# An antibody Fv against the helical face of a bacterial four-helix bundle

The surface covered by the binder lay mostly along the helices of its target, a bacterial four-helix bundle protein. It combined a patch of leucine and valine side chains with polar, acidic and basic neighbours.

Target sequence: MCTLAEPSTLQKKAEIFLEKDVYPLLKNFPQSEKFSLSQEIKQSCFKLIRASVMANNLKVVKKRVEWLEEADAEKTLLLVLFGVARTQKYITQKKLL

Starting Fv: VH: QVQLVQSGAEVKKPGSSVKVSCKASGGSIRRYLISWVRQAPGQGLEWMGWILKVVAMPNYAQKFQGRVIITADESSNTAYMELNSLKSEDTAVYYCAKLRFLYDAETAKVRPDYMNIWGQGTMVTVSS VL: DIVLTQTPLSLPVSLGDQASISCRSSQSVVDSNGNTLLHWYLQKPGQSPKLLIYKVSNRYSGVPDRFSGSGSGTDFTLKISRVEAEDLGVYFCSQSAQNPTVTFGAGTKLELK

A model of the two together, with the target as the first chain:
């Protein structure tokens, strides 16, 4: 069953999160992480946005569910990556998401 | 669609080592939690360990600690399980599987869920 | 480690029978978020294991509705309402609650009488 929420709400929240929260946070990560932890965090955010776009735009319910499951997987990975960042003391709050 | 394809059967002598490969398609292995499970002939399933490449930290079952090395290579999109100091009791089919995982907020750690995609298995026979 | 005890170890059936397989855990398989991390796999002859049921009662994609899982606490059950030939094989319960450890039951072989 398709949601009755605004079609762009999930996508828009993910885009705002990337712009307003993730990019400013990554500025404080050391250059040694540029091609490792920082890159992985950005890539997971991009994949979350992509999955949100696909879930919002596809008509077939089964395909929408598959993309929502992918979005959930990327969110879970992001939480793990922020946990690593907190352990390395690059950030101070683990409840950013 | 994620698929896992394993290397072919091997026959090994006691005391040697084996390295089984598990090539992923349909996604990047660096983001997969890859588990290794073995099954001796006529026996049940035995978990050996898992890796999540993005955090670069394997976890091993205590029974295999010190003998097993689980790795992943992003450039070939392939995970590996190496088992050293082989004994006849290590004769088994070795499976790789993709685990779904959860985040445990209390411990800030990855938690395995279920294995939804399995490789075809690799028979390793250890005999003199 | 959490020990999973499956009963019976062998379950002879006729096609069309109802089948029931038990899995008992030595301790709780509930994680800190309230998930009950007990799963069921089927390994058909000559094949890799395949996921049937996750988190006690959730059928995985493509699993027929004649399969159902139930249970709470430490006692769990897999039921097959009408056994078909394609259901024959070995059924394993598994837990993933004891992070990082995954364990399996010994298996229950579903076979023809």
């Amino acid at each position: 069953m398709c949601t009755l929420a605004e079609p762009s709400t999930l996508q828009k929240k993910a885009e705002i999160f990337l712009e307003k929260d993730v990019y400013p946070l990554l500025k404080n990560f050391p250059q040694s992480e540029k091609f490792s932890l920082s890159q992985e965090i950005k890539q997971s955010c991009f994949k979350l946005i992509r999955a949100s776009v696909m879930a919002n735009n596809l008509k077939v319910v089964k395909k929408r569910v598959e993309w929502l499951e992918e979005a959930d997987a990327e969110k879970t990975l992001l939480l793990v990556l922020f946990g690593v960042a907190r352990t390395q003391k690059y950030i101070t709050q683990k409840k950013l998401l | 669609q994620v698929q896992l394809v394993q290397s072919g059967a091997e026959v090994k002598k006691p005391g040697s080592s084996v390295k089984v490969s598990c090539k992923a398609s349909g996604g990047s292995i660096r983001r997969y939690l890859i588990s290794w499970v073995r099954q001796a002939p006529g026996q049940g399933l035995e978990w050996m360990g898992w890796i999540l490449k993005v955090v670069a930290m394997p976890n091993y079952a205590q029974k295999f600690q010190g003998r097993v090395i689980i790795t992943a290579d992003e450039s070939s999109n392939t995970a590996y399980m190496e088992l050293n100091s082989l004994k006849s009791e290590d004769t088994a089919v070795y499976y790789c599987a993709k685990l779904r995982f959860l985040y445990d907020a209390e411990t800030a750690k990855v938690r395995p869920d279920y294995m939804n995609i399995w490789g075809q298995g690799t028979m390793v026979t250890v005999s003199s | 480690d959490i020990v999973l005890t499956q009963t019976p170890l062998s379950l002879p059936v006729s096609l069309g029978d109802q089948a029931s397989i038990s899995c008992r855990s030595s301790q709780s398989v509930v994680d800190s978020n309230g998930n009950t991390l007990l799963h069921w796999y089927l390994q058909k002859p000559g094949q890799s294991p395949k996921l049937l049921i996750y988190k006690v009662s959730n059928r995985y994609s493509g699993v027929p509705d004649r399969f159902s899982g139930s249970g709470s606490g430490t006692d769990f059950t897999l039921k097959i309402s009408r056994v078909e030939a394609e259901d024959l094989g070995v059924y394993f319960c598994s837990q993933s609650a004891q992070n990082p450890t995954v364990t399996f039951g010994a298996g229950t072989k579903l076979e023809l009488k």

Binder residues carry H: for the heavy chain or L: for the light chain, and target residues have no prefix. Numbering runs sequentially along each chain rather than by an antibody scheme. All structures and effects on binding were computed, so they are plausible estimates, not measurements. Each variant was built on, and compared with, the best design so far, called the reference.

## CDR-H3 and the edge at Glu40

With H:A105V, the predicted interface was likely better than that of the starting Fv, and this variant became the reference. The start could not be placed reliably on the target, and the new valine in CDR-H3 made no consistent contact, so the contacts did not explain the gain.

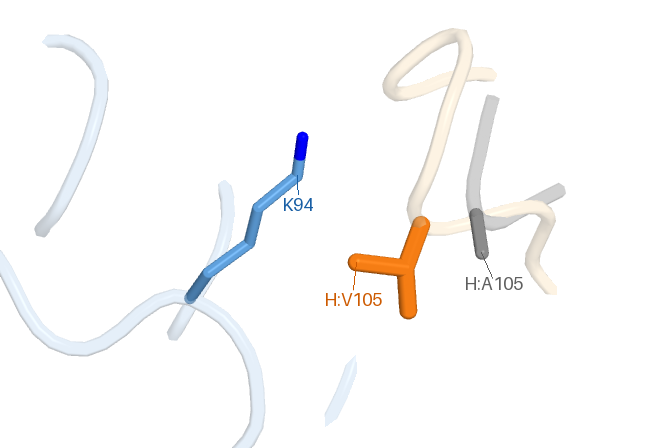
H:A105V is shown with the old side chain in gray, the new one in orange and target Lys94 in blue. Only one of the repeated predictions is pictured each time, with dashes for its possible hydrogen bonds; only those that persist from model to model count as bonds in the text.

After H:R30K and H:L102G, predicted affinity improved, and both were kept. In CDR-H1, H:Lys30 preserved the arginine's salt bridge to Glu40 and also packed against that residue. H:Gly102 grazed Thr76 as the leucine had, while H:Phe101 lost its packing against Leu77. Neither mutation could be credited separately.

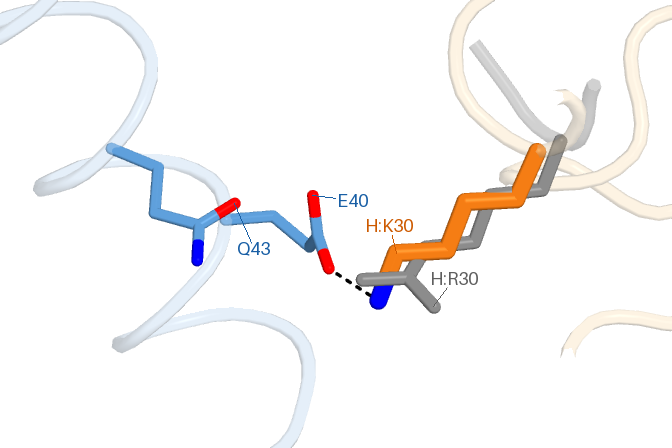
H:R30K is shown with target Glu40 and Gln43.

Next came H:K30E, H:V55L and H:F101S together. Modelled binding was greatly diminished, and no reliable pose remained. In the reference, H:Lys30 had paired with Glu40, H:Val55 in CDR-H2 had rested on Val84, and H:Phe101 had covered Thr76 and Val80. Facing Glu40 with another acid and removing an aromatic ring were both plausible causes, though the larger leucine may have contributed.

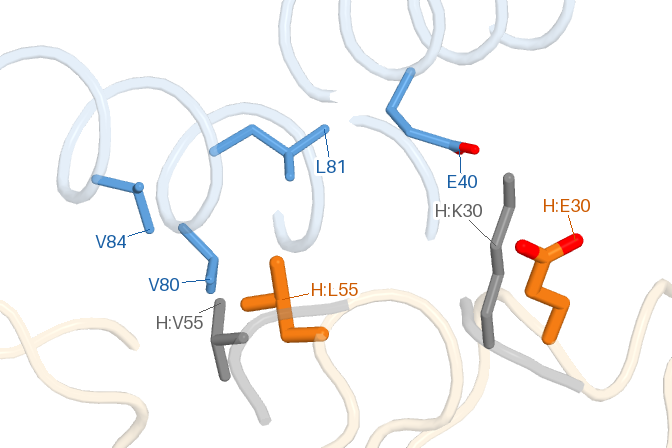
H:V55L and H:K30E are shown with target Glu40, Val80, Leu81 and Val84.

The interface predicted for H:G102A was about as good as that of the reference, so glycine stayed. Either residue only brushed Thr76. Two light-chain contacts disappeared at no evident cost: the hydrogen bond from L:Tyr54 to Glu69 and the packing of L:Ser61 against Glu66.

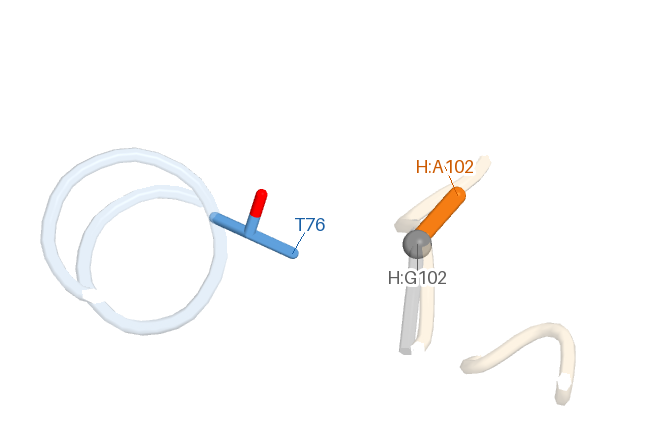
H:G102A is shown with target Thr76.

## The hydrophobic patch around Val80

Predicted affinity rose with H:V55A and H:A56S, which entered the reference. Where H:Val55 had packed against Val84, alanine only skimmed Val80 and Val84, and neither H:Ala56 nor H:Ser56 had a stable target partner. H:Arg100 also lost a hydrogen bond to the Glu69 backbone, and L:Ser61 left Glu66. These losses offered no obvious explanation for the gain.

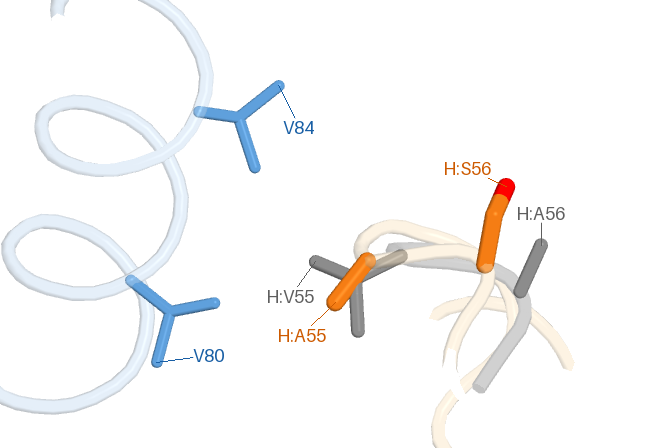
H:V55A and H:A56S are shown with target Val80 and Val84.

The following variant combined H:V105M and H:V110L in CDR-H3. Binding was predicted to weaken, and both valines were retained. The methionine just reached Leu79, whereas H:Val105 had lacked a steady contact. H:Leu110 sat on Val80 as the valine had, and H:Phe101 regained Leu77. Extra hydrophobic contact was evidently not enough to make a better design.

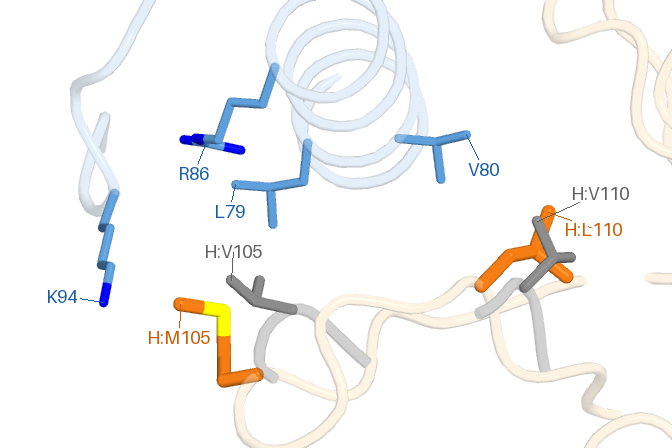
H:V105M and H:V110L are shown with target Leu79, Val80, Arg86 and Lys94.

## The acidic residues facing CDR-H1 and CDR-H3

For H:R31K, the modelled interface was likely far worse than that of the reference. H:Arg31 had formed salt bridges with both Glu40 and Glu74 and a hydrogen bond to Ser44. Lysine kept the Glu40 bridge and the packing against Leu77, but lost Glu74 and Ser44 while remaining near the like charge of Lys47. Arginine's broad guanidinium group can engage several partners at once, an arrangement that lysine's single amine apparently could not reproduce.

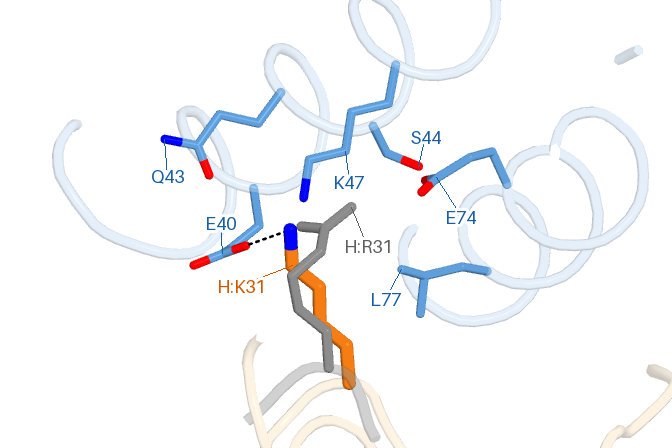
H:R31K is shown with target Glu40, Ser44, Lys47, Glu74 and Leu77.

Computed affinity was essentially unchanged by H:R100K, H:F101Y and H:V110L, and the reference stood. H:Arg100 had lightly touched Glu69, Glu70 and Ala73, whereas the lysine found no lasting partner. H:Tyr101 kept the ring's contact with Thr76 and added Val80, on which H:Leu110 also rested. H:Val54 gained packing against Leu77 as H:Lys30 lost its packing against Glu40, so small changes may have cancelled.

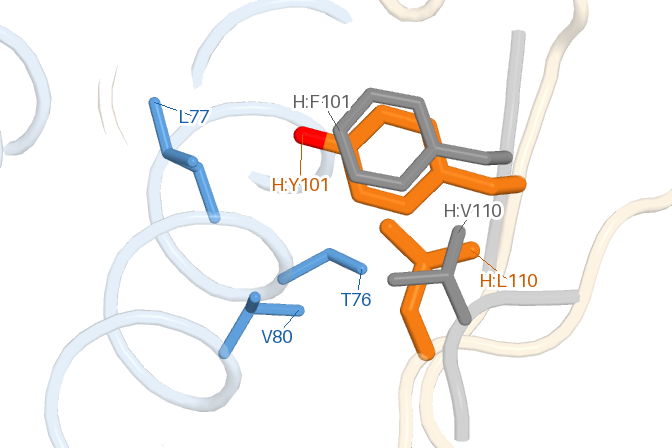
H:F101Y and H:V110L are shown with target Thr76, Leu77 and Val80.

H:R100K was then examined alone. Predicted binding was about the same, and the variant was not adopted. This time the lysine exchanged the arginine's glancing contacts for a salt bridge to Asp72. Such a pair may earn little when both charges must give up water to form it.

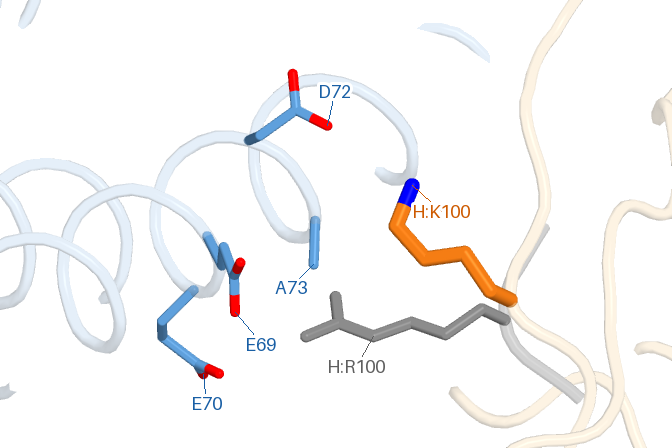
H:R100K is shown with target Glu69, Glu70, Asp72 and Ala73.

With H:R31K and the reversion H:V105A, the predicted interface fell far below that of the reference. H:Lys31 still lay against Leu77 and near Lys47, but both salt bridges and the Ser44 hydrogen bond were gone. Neither H:Val105 nor H:Ala105 held a steady contact. Since H:R31K had been so costly alone, it probably accounted for much of this loss.

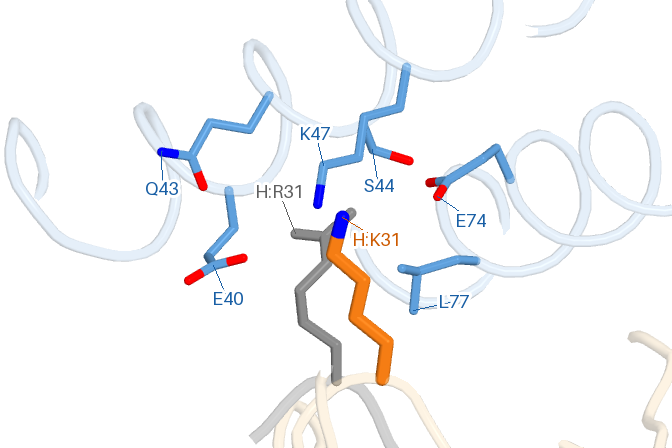
H:R31K is shown with target Glu40, Gln43, Ser44, Lys47, Glu74 and Leu77.

## The helix from Asp72 to Arg86

Expected affinity dropped after H:A108G, H:V110L and L:V56A, so none was kept. H:Gly108 came just within reach of Gly83, where the alanine had made no stable contact, and the CDR-L2 position had no steady partner before or after. H:Leu110 stayed on Val80, and H:Phe101 gained Leu77 and Val80. The contacts did not account for the decline, although glycine may have loosened the loop.

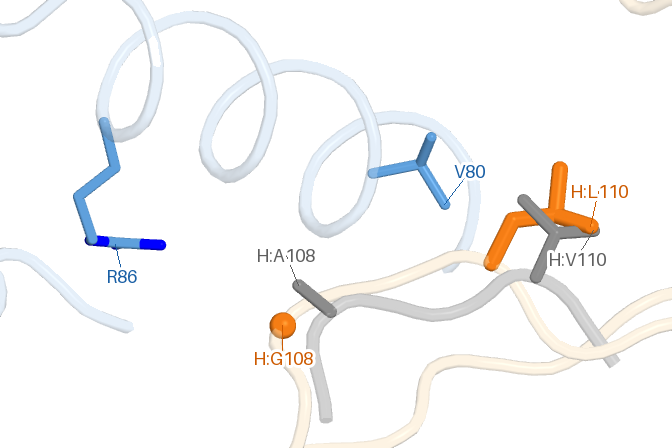
H:V110L and H:A108G are shown with target Val80 and Arg86.

The next variant carried only H:R100Y, which diminished modelled binding. Tyrosine replaced the light contacts with Glu69, Glu70 and Ala73 by a hydrogen bond to Asp72, and H:Arg31 gained packing against Gln43. Because lysine had been tolerated here, this acidic stretch seemed to prefer a flexible, positive side chain to a neutral ring.

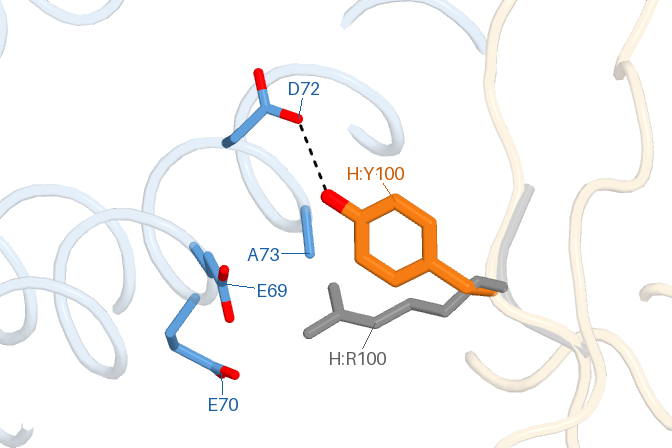
H:R100Y is shown with target Glu69, Glu70, Asp72 and Ala73.

The interface computed for H:Y103K was likely much poorer than that of the reference. H:Tyr103 had lain across Leu79 and Val80. Lysine still packed against Leu79 and hydrogen-bonded to its backbone, but it lost Val80 and brought a positive charge close to Arg86. Lost aromatic coverage and repulsion probably outweighed both that bond and a new contact between H:Phe101 and Leu77.

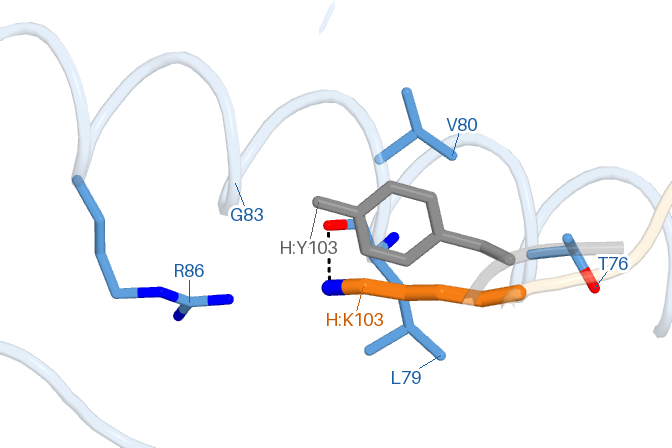
H:Y103K is shown with target Leu79, Val80, Gly83 and Arg86.

Predicted affinity was sharply reduced by H:L52I in CDR-H2. Leucine had only grazed Val80, isoleucine grazed both Leu77 and Val80, and H:Phe101 gained packing against Val80. Nothing in these contacts explained so large a loss. Isoleucine branches closer to the backbone, and perhaps disturbed the shape of the loop.

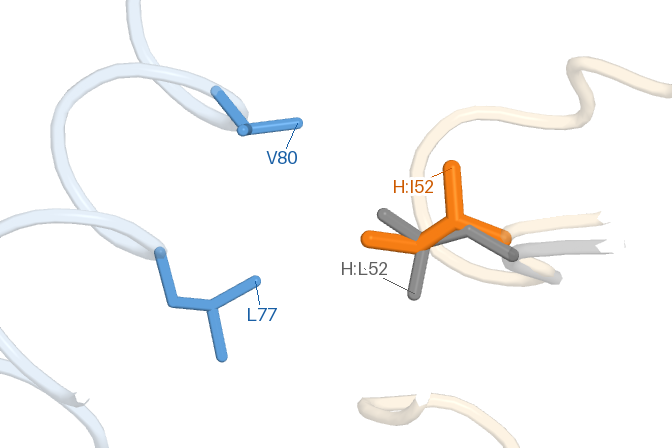
H:L52I is shown with target Leu77 and Val80.

H:P58T, H:R100K and H:F101Y were then examined together. Modelled binding was enhanced, and this variant became the reference. H:Lys100 traded the arginine's light contacts for the Asp72 salt bridge, H:Tyr101 stayed on Thr76, and H:Thr58, like the proline, had no steady target contact. Elsewhere, H:Met57 settled onto Val80 as H:Val110 left it, H:Glu106 paired with Lys94, and H:Lys30 lost its packing against Glu40.

H:R100K and H:F101Y had earlier been neutral alongside H:V110L. The difference could therefore reflect CDR-H2 relaxing without its proline, the absence of H:Leu110, or both.

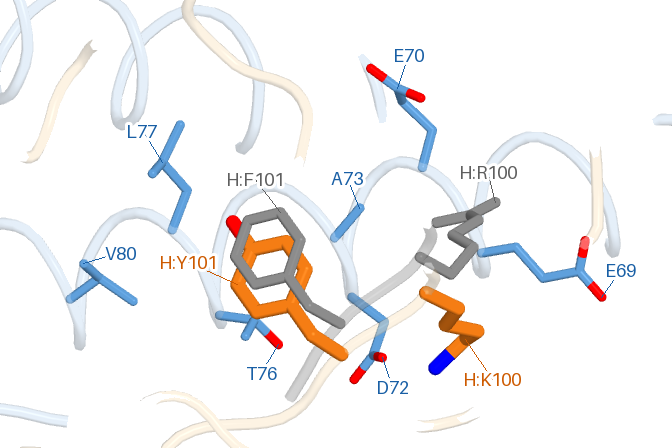
H:F101Y and H:R100K are shown with target Glu69, Asp72, Thr76, Leu77 and Val80.

With H:L52P and H:Y101S, the predicted interface was likely far worse than that of the reference. H:Leu52 had packed against Val80 and H:Tyr101 against Thr76, and without them the Fv could no longer be placed with confidence. Proline may have distorted CDR-H2, and serine could hardly fill the space of a ring, but their effects were not separated.

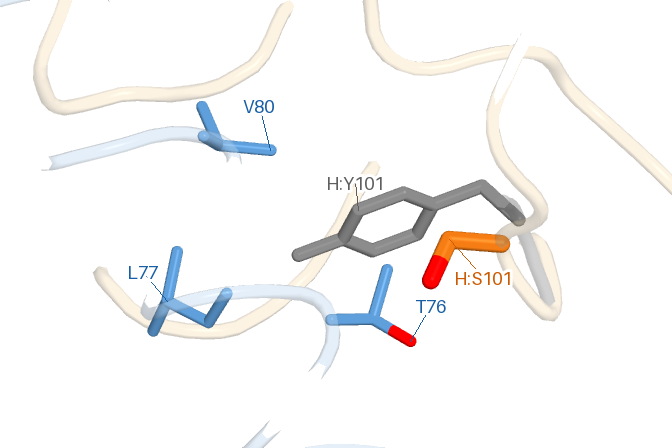
H:Y101S is shown with target Thr76, Leu77 and Val80, with the variant laid onto the reference's pose.

## The interface as a whole

The best design carried H:R30K, H:V55A, H:A56S, H:P58T, H:R100K, H:F101Y, H:L102G and H:A105V. It had a confidently modelled interface and was predicted to bind far better than the starting Fv.

Final Fv: VH: QVQLVQSGAEVKKPGSSVKVSCKASGGSIKRYLISWVRQAPGQGLEWMGWILKVASMTNYAQKFQGRVIITADESSNTAYMELNSLKSEDTAVYYCAKLKYGYDVETAKVRPDYMNIWGQGTMVTVSS VL: DIVLTQTPLSLPVSLGDQASISCRSSQSVVDSNGNTLLHWYLQKPGQSPKLLIYKVSNRYSGVPDRFSGSGSGTDFTLKISRVEAEDLGVYFCSQSAQNPTVTFGAGTKLELK

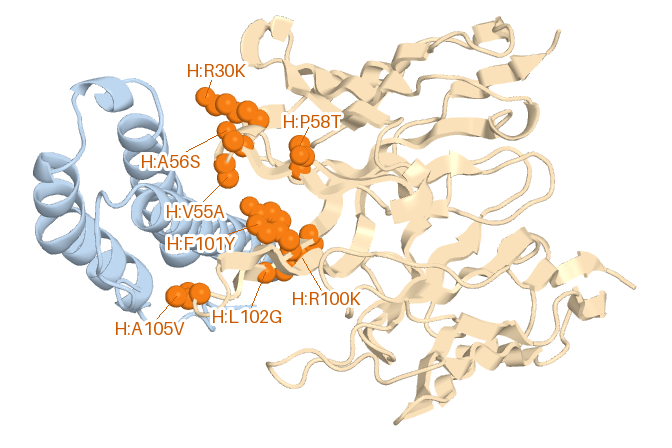
The final complex is shown with the target in pale blue, the binder in pale orange and the side chains that differ from the start as orange spheres.

The predictions favored a heavy-chain interface that matched charges around a hydrophobic centre. The clearest charge preference was for H:Arg31, which reached Glu40, Glu74 and Ser44 together. H:Lys30 added a positive partner for Glu40, H:Lys100 paired with Asp72, and H:Glu106 met Lys94, against which H:Val105 also packed.

Over the centre, the favored side chains were aromatic or aliphatic: H:Tyr103 on Leu79 and Val80, H:Tyr101 or H:Phe101 on Thr76, H:Leu52 and H:Met57 on Val80, and H:Val54 on Leu77 and Leu81. Small residues sufficed at H:55 and H:102.

Single mutations argued against lysine at H:31 or H:103, isoleucine at H:52 and tyrosine at H:100. Glutamate at H:30, proline at H:52, serine at H:101 and leucine at H:110 were also suspect, but only from combinations. Overall, the predictions favored preserving the exact side chains of H:Arg31 and H:Leu52, where even conservative replacements were costly, over simply adding contacts.